# Antibody substitutions against 4a-hydroxytetrahydrobiopterin dehydratase

The target is 4a-hydroxytetrahydrobiopterin dehydratase from Gemmatimonadota.

Target sequence: MPTNEPLISGPGLDARLALLAGWASDGAWITREYGTDGWRTTMLVVGAIAFVAEAANHHPDLGVHWDRVTVRLQTHSAGGITEKDLQLAERLEQTITWKPTGGFPGLEGQAGDWLRT

Starting Fv, numbered sequentially along the heavy (H:) and light (L:) chains: VH: DVQLQESGPSLVKPSQTLSLTCSVTGDSVSNNGWSWIRKFPGNRLEYMGYVGDDDRTYYNPSLKSRISITRDTSKNQYYLDLNSVTTEDTATYYCANAGFQYWGQGTLVTVSA VL: DIVLTQSPATLSVTPGNSVSLSCRASQSVYTSLHWYQQKSHESPRLLIKYASTRMSGIPSRFSGSGSGTDFTLSINSVETEDFGMYFCQQTYLDSITFGGGTKLEIK

All structures and binding outcomes here are computed, and none is measured.

## H:F100→I

H:F100, in CDR-H3, grazes target A15. The predicted outcome for engagement of the target is a large loss, and the starting design remains the incumbent. The mutant has no reliable pose. So light a contact hardly explains this, but β-branched isoleucine may distort the loop.

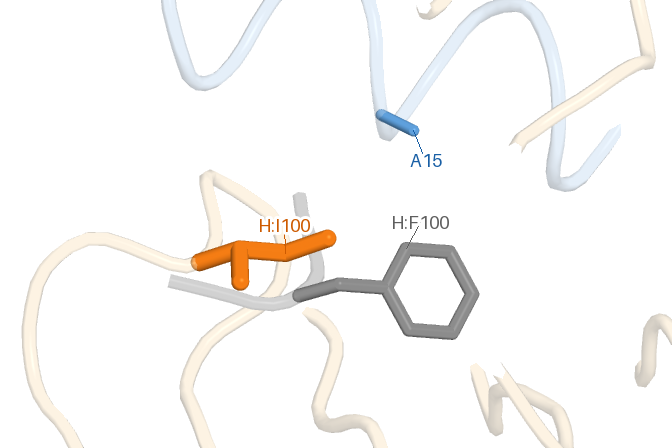
H:F100→I beside target A15, with the old side chain gray, the new one orange and the target blue. Here and below, any dashes link polar atoms that lie close in one sampled model; the text follows the consensus of the predictions, so the two can differ.

## H:G99→N + L:I96→R

H:G99, in CDR-H3, brushes target A15, A18 and L19, while L:I96, in CDR-L3, rests against target P11. For this pair, predicted binding is far lower, and the model cannot place the antibody with confidence. Either substitution could be responsible: asparagine may crowd the helix, and arginine brings charge to a nonpolar contact.

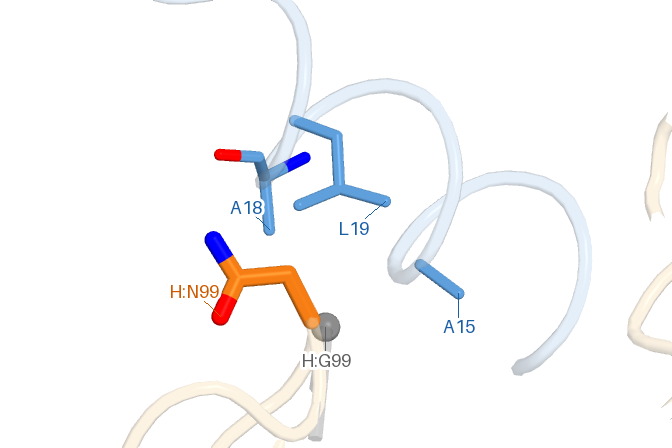
H:G99→N laid onto the earlier design's pose, near target A15, A18 and L19.

## H:G99→D

The same glycine, close to target A15, A18 and L19, now changes alone. With aspartate installed, the antibody is expected to prove a far inferior binder. Again no dependable pose emerges. Both G99 mutants suggest little room for a polar side chain here, or a backbone shape that needs glycine.

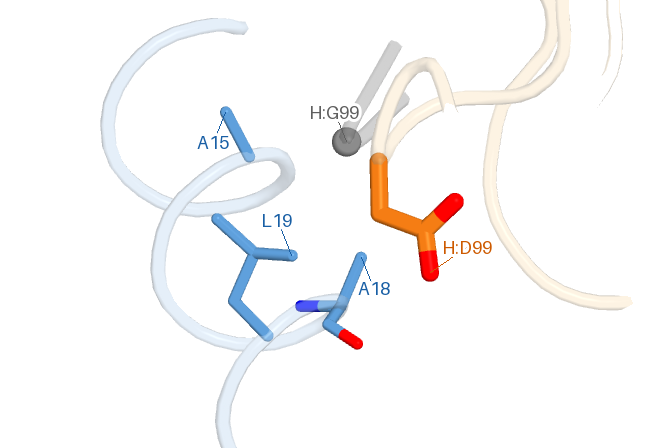
H:G99→D laid onto the earlier design's pose, near target A15, A18 and L19.

## H:D54→K + H:R56→K

Neither of these CDR-H2 residues has a lasting contact with the target. With both lysines in place, modelled binding is stronger than for the incumbent, and this mutant takes over. The lysines also stay clear of the target, so contacts do not explain the gain. The added net positive charge might suit the target's acidic residues.

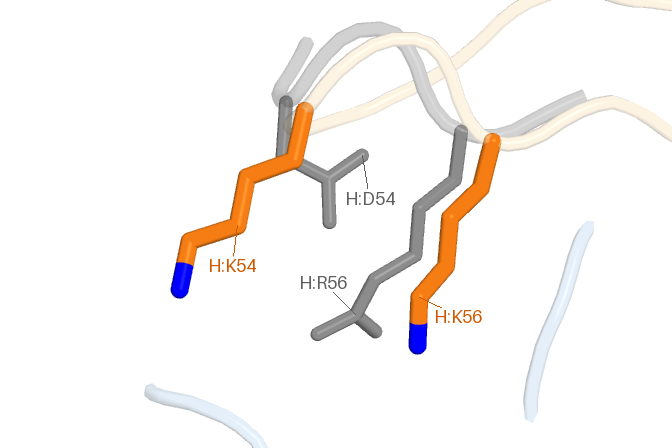
H:D54→K + H:R56→K, with no target residue close enough to draw.

## H:Y50→F + L:Y92→F

H:Y50, in CDR-H2, lies against target G10, P11 and D14 and hydrogen-bonds to D14. L:Y92, in CDR-L3, leans on target E83. The predicted effect on binding, judged against the incumbent, is a large reduction, with no trustworthy pose. Phenylalanine lacks the hydroxyl that can bond to a carboxylate, making H:50 a plausible cause, though the L:92 substitution may contribute.

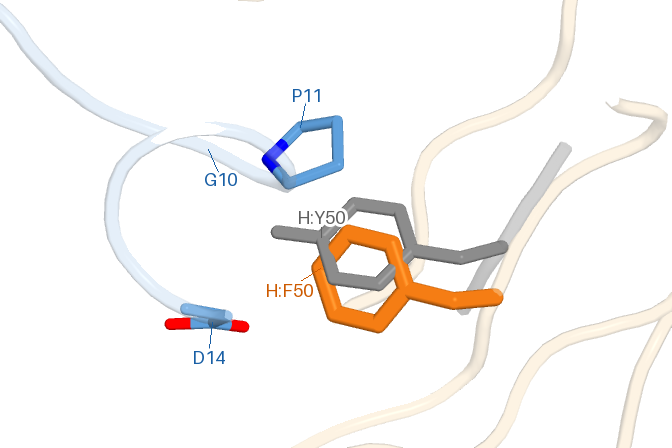
H:Y50→F with target G10, P11 and D14.

## L:S32→A

L:S32, in CDR-L1, touches target R16 and hydrogen-bonds to it. The substitution greatly boosts predicted affinity, and the mutant becomes the incumbent. Alanine keeps the packing against R16 without the bond. Perhaps a methyl group suits the arginine's aliphatic stretch better than a hydroxyl, whose bond may not repay the cost of shedding water.

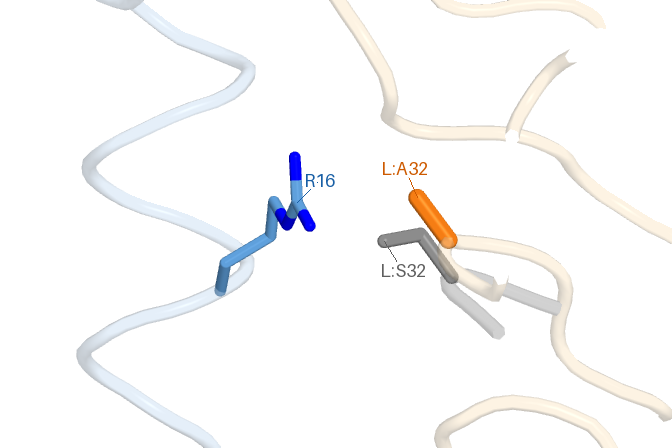
L:S32→A beside target R16.

## L:L33→F + L:S95→P

L:L33 in CDR-L1 and L:S95 in CDR-L3 make no sustained target contact. The computed outcome for engagement of the target is an improvement, so both substitutions carry forward.

Neither new residue settles against the target, but others do: framework H:Y47 meets P11, L:H34 meets L19, and L:D94 hydrogen-bonds to the G12 backbone. Phenylalanine may reseat its loop, or proline may stiffen CDR-L3; their contributions cannot be separated.

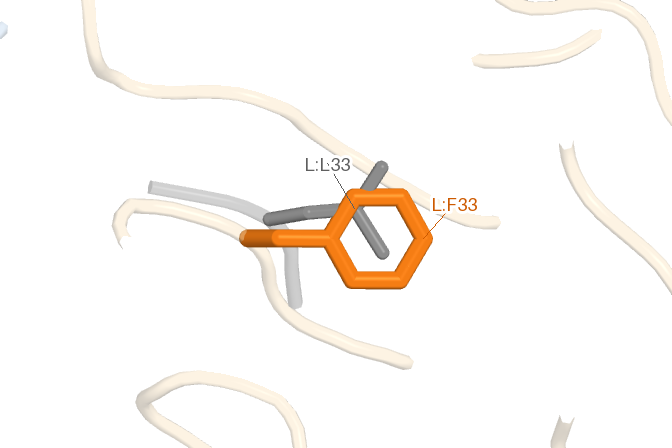
L:L33→F, with no target residue close enough to draw.

## H:F100→L

In the incumbent, H:F100 sits against target A15. For the leucine mutant, predicted binding is lower. Leucine only skims A15, and neighbouring H:Q101 loses target L19. Together with the isoleucine result, this suggests that the ring's shape matters and hydrophobicity alone is insufficient.

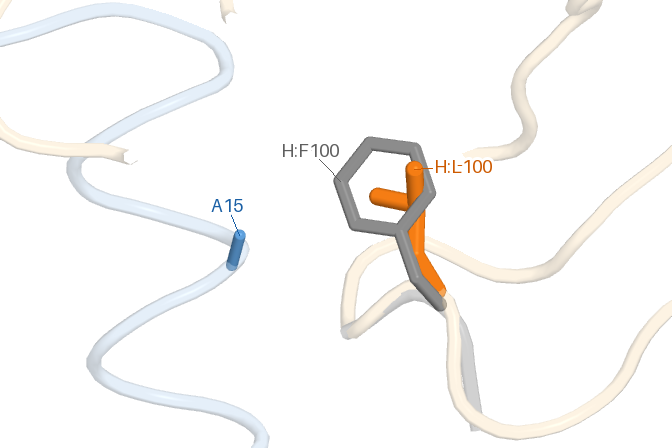
H:F100→L beside target A15.

## L:T91→G

L:T91, in CDR-L3, also presses on target A15. With glycine installed, the antibody is predicted to be a much poorer binder. Glycine makes only glancing contact with target G12 and R16. H:F100 also loses A15, L:H34 loses L19, and L:T31 loses a hydrogen bond the incumbent makes to target E90. Threonine probably helps seat the helix for its neighbours.

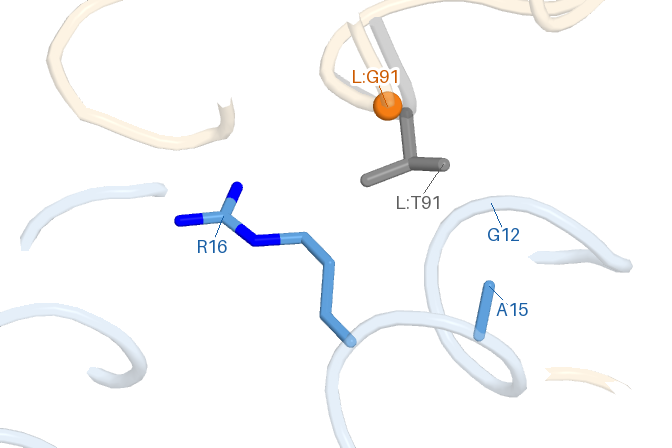
L:T91→G with target G12, A15 and R16.

## H:Y50→S + L:T91→W

H:Y50 covers target P11 and D14 and bonds to D14, while L:T91 contacts target A15. With this pair in place, expected binding is far weaker than for the incumbent, and no convincing pose is found. Serine is probably too short to replace tyrosine, and tryptophan may be too bulky beside the helix. Either could account for the loss.

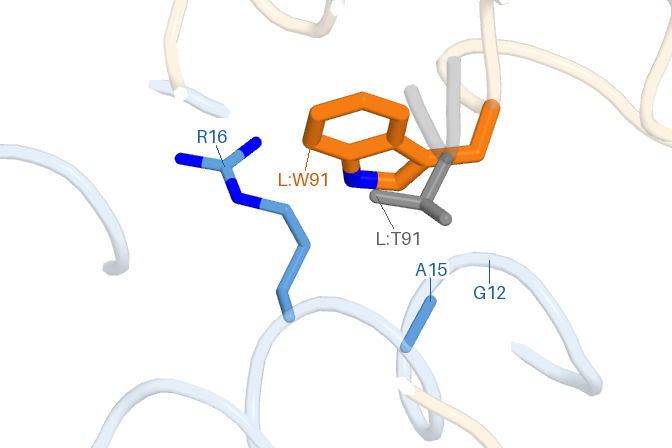
L:T91→W with target G12, A15 and R16.

## H:V29→I + L:D94→Q

H:V29, in CDR-H1, has no persistent target contact. L:D94, in CDR-L3, touches target P11 and bonds to the G12 backbone. The modelled effect on binding is a large reduction.

Isoleucine remains off the interface. Glutamine keeps P11 but bonds to the target's S9 backbone instead, and L:H34 loses target L19. Aspartate may better suit the backbone NH groups exposed at the start of a helix, although an indirect effect of H:I29 cannot be excluded.

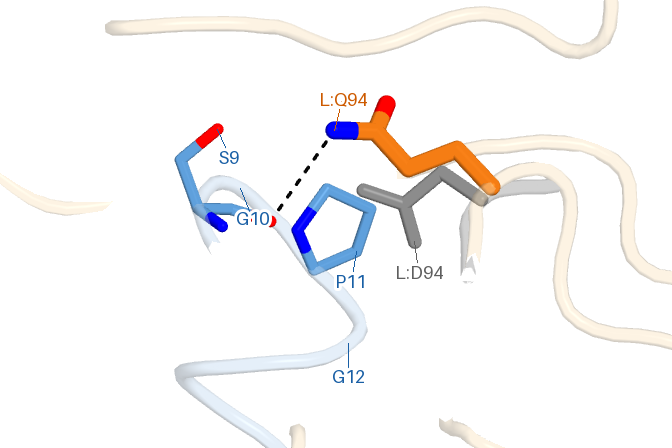
L:D94→Q with target S9, G10, P11 and G12.

## H:Y50→V

Here the tyrosine that spans target P11 and D14 changes alone. The substitution compromises predicted affinity. Valine retains P11 but neither touches nor bonds to D14, and H:A98 loses D14 too. A short nonpolar side chain apparently does only part of tyrosine's job.

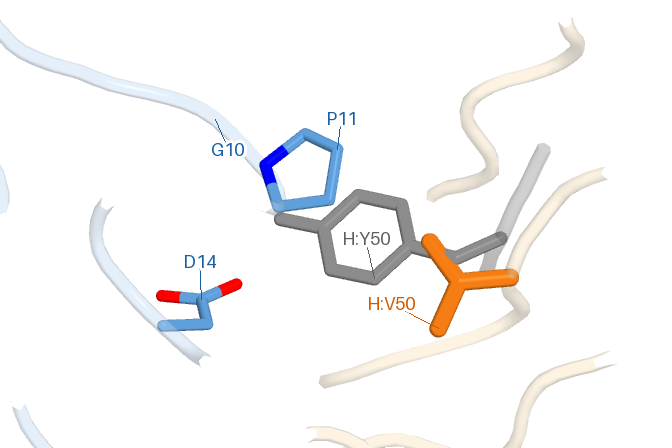
H:Y50→V with target G10, P11 and D14.

## H:Y50→R + H:Y58→P

Both CDR-H2 tyrosines lie against target P11, and H:Y50 also bonds to target D14. The predicted outcome for engagement is a large loss. Neither replacement holds a contact, even though arginine could in principle pair with aspartate. Removing the rings probably dismantles the pocket around P11, and proline may also disturb the antibody's backbone.

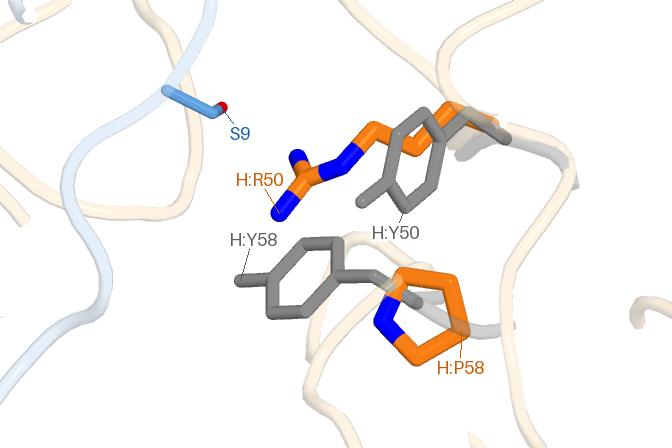
H:Y50→R + H:Y58→P near target S9, with the old binder laid onto the new pose.

## L:A32→S

L:A32 rests on target R16, and this substitution restores the starting residue. For the serine mutant, computed binding is lower. The hydrogen bond to R16 returns and L:T91 gains contact with R16, but L:T31 loses its bond to target E90 and L:H34 loses target L19. A local bond seems to come at the expense of the wider fit.

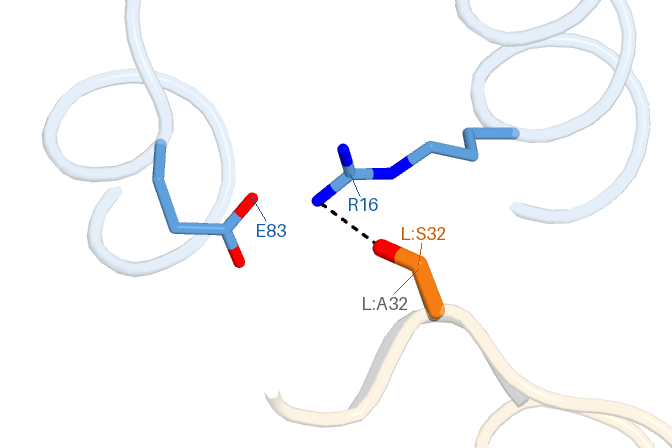
L:A32→S with target R16 and E83.

## L:Y50→N + L:I96→G

L:Y50, in CDR-L2, lies across target R16, L19 and E90 and bonds to the R16 backbone. L:I96 touches target P11 and G12. With this pair installed, the antibody is expected to prove a far inferior binder.

Asparagine merely brushes R16 and E90, and glycine holds no contact. H:F100 loses target A15, and L:T31 no longer bonds to target Q87 or E90. Lost bulk at either position could loosen the interface.

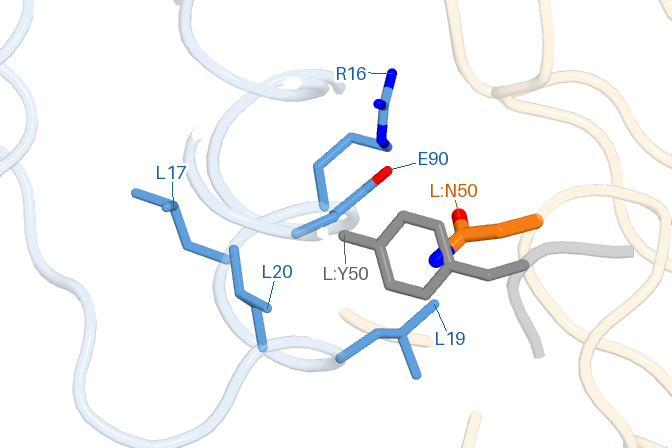
L:Y50→N with target R16, L17, L19, L20 and E90.

## H:Y50→L

H:Y50 contacts target P11 and D14, with a hydrogen bond to the latter. With leucine in place, predicted binding is weaker than for the incumbent. Like valine, leucine keeps P11 and gives up D14. This suggests that the position needs tyrosine's reach and polar tip as well as its nonpolar surface.

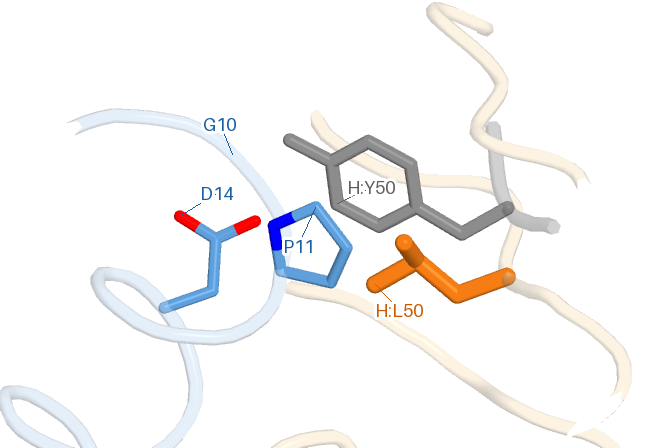
H:Y50→L with target G10, P11 and D14.

## The resulting design

The best design carries H:D54→K + H:R56→K + L:S32→A + L:L33→F + L:S95→P. It has a confidently modelled interface and is predicted to bind far better than the starting Fv.

Final sequence: VH: DVQLQESGPSLVKPSQTLSLTCSVTGDSVSNNGWSWIRKFPGNRLEYMGYVGDKDKTYYNPSLKSRISITRDTSKNQYYLDLNSVTTEDTATYYCANAGFQYWGQGTLVTVSA VL: DIVLTQSPATLSVTPGNSVSLSCRASQSVYTAFHWYQQKSHESPRLLIKYASTRMSGIPSRFSGSGSGTDFTLSINSVETEDFGMYFCQQTYLDPITFGGGTKLEIK

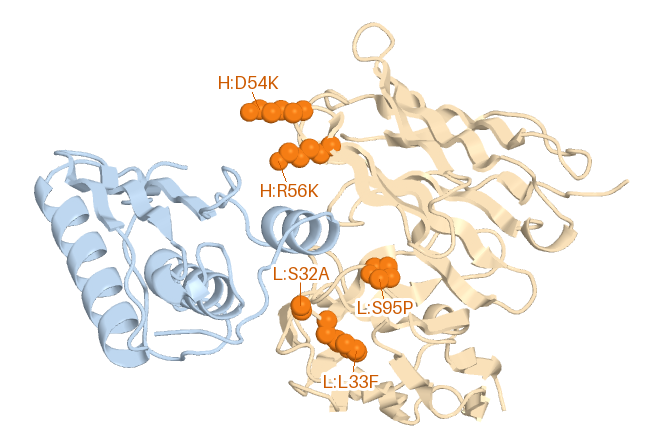
The final complex, with the target pale blue, the binder pale orange and side chains that differ from the start as orange spheres.

## What this target wants from a binder

The predictions favor close packing along the target helix from P11 to L19. At its start, H:Y47, H:Y50, H:Y58 and L:I96 surround P11, and L:D94 bonds to the G12 backbone. Tyrosine is preferred at H:50, where it also bonds to target D14.

Around target A15, they favor glycine at H:99, an aromatic ring at H:100 and compact threonine at L:91. Target R16 is best met by small, nonpolar L:A32 alongside L:Y50. That tyrosine also contacts target L19, as do L:H34, L:L46, L:K49 and H:Q101. Further out, L:T31 bonds to target Q87 and E90, while L:Y30 and L:Y92 flank E83.

Away from direct contact, the lysine pair at H:54 and H:56 and the L:F33 + L:P95 pair are favored, each supported only as a pair. The predictions argue against aliphatic replacements for H:Y50 or H:F100, an acidic side chain at H:99, removing the side chain at L:91, and choosing serine at L:32 for the sake of its hydrogen bond.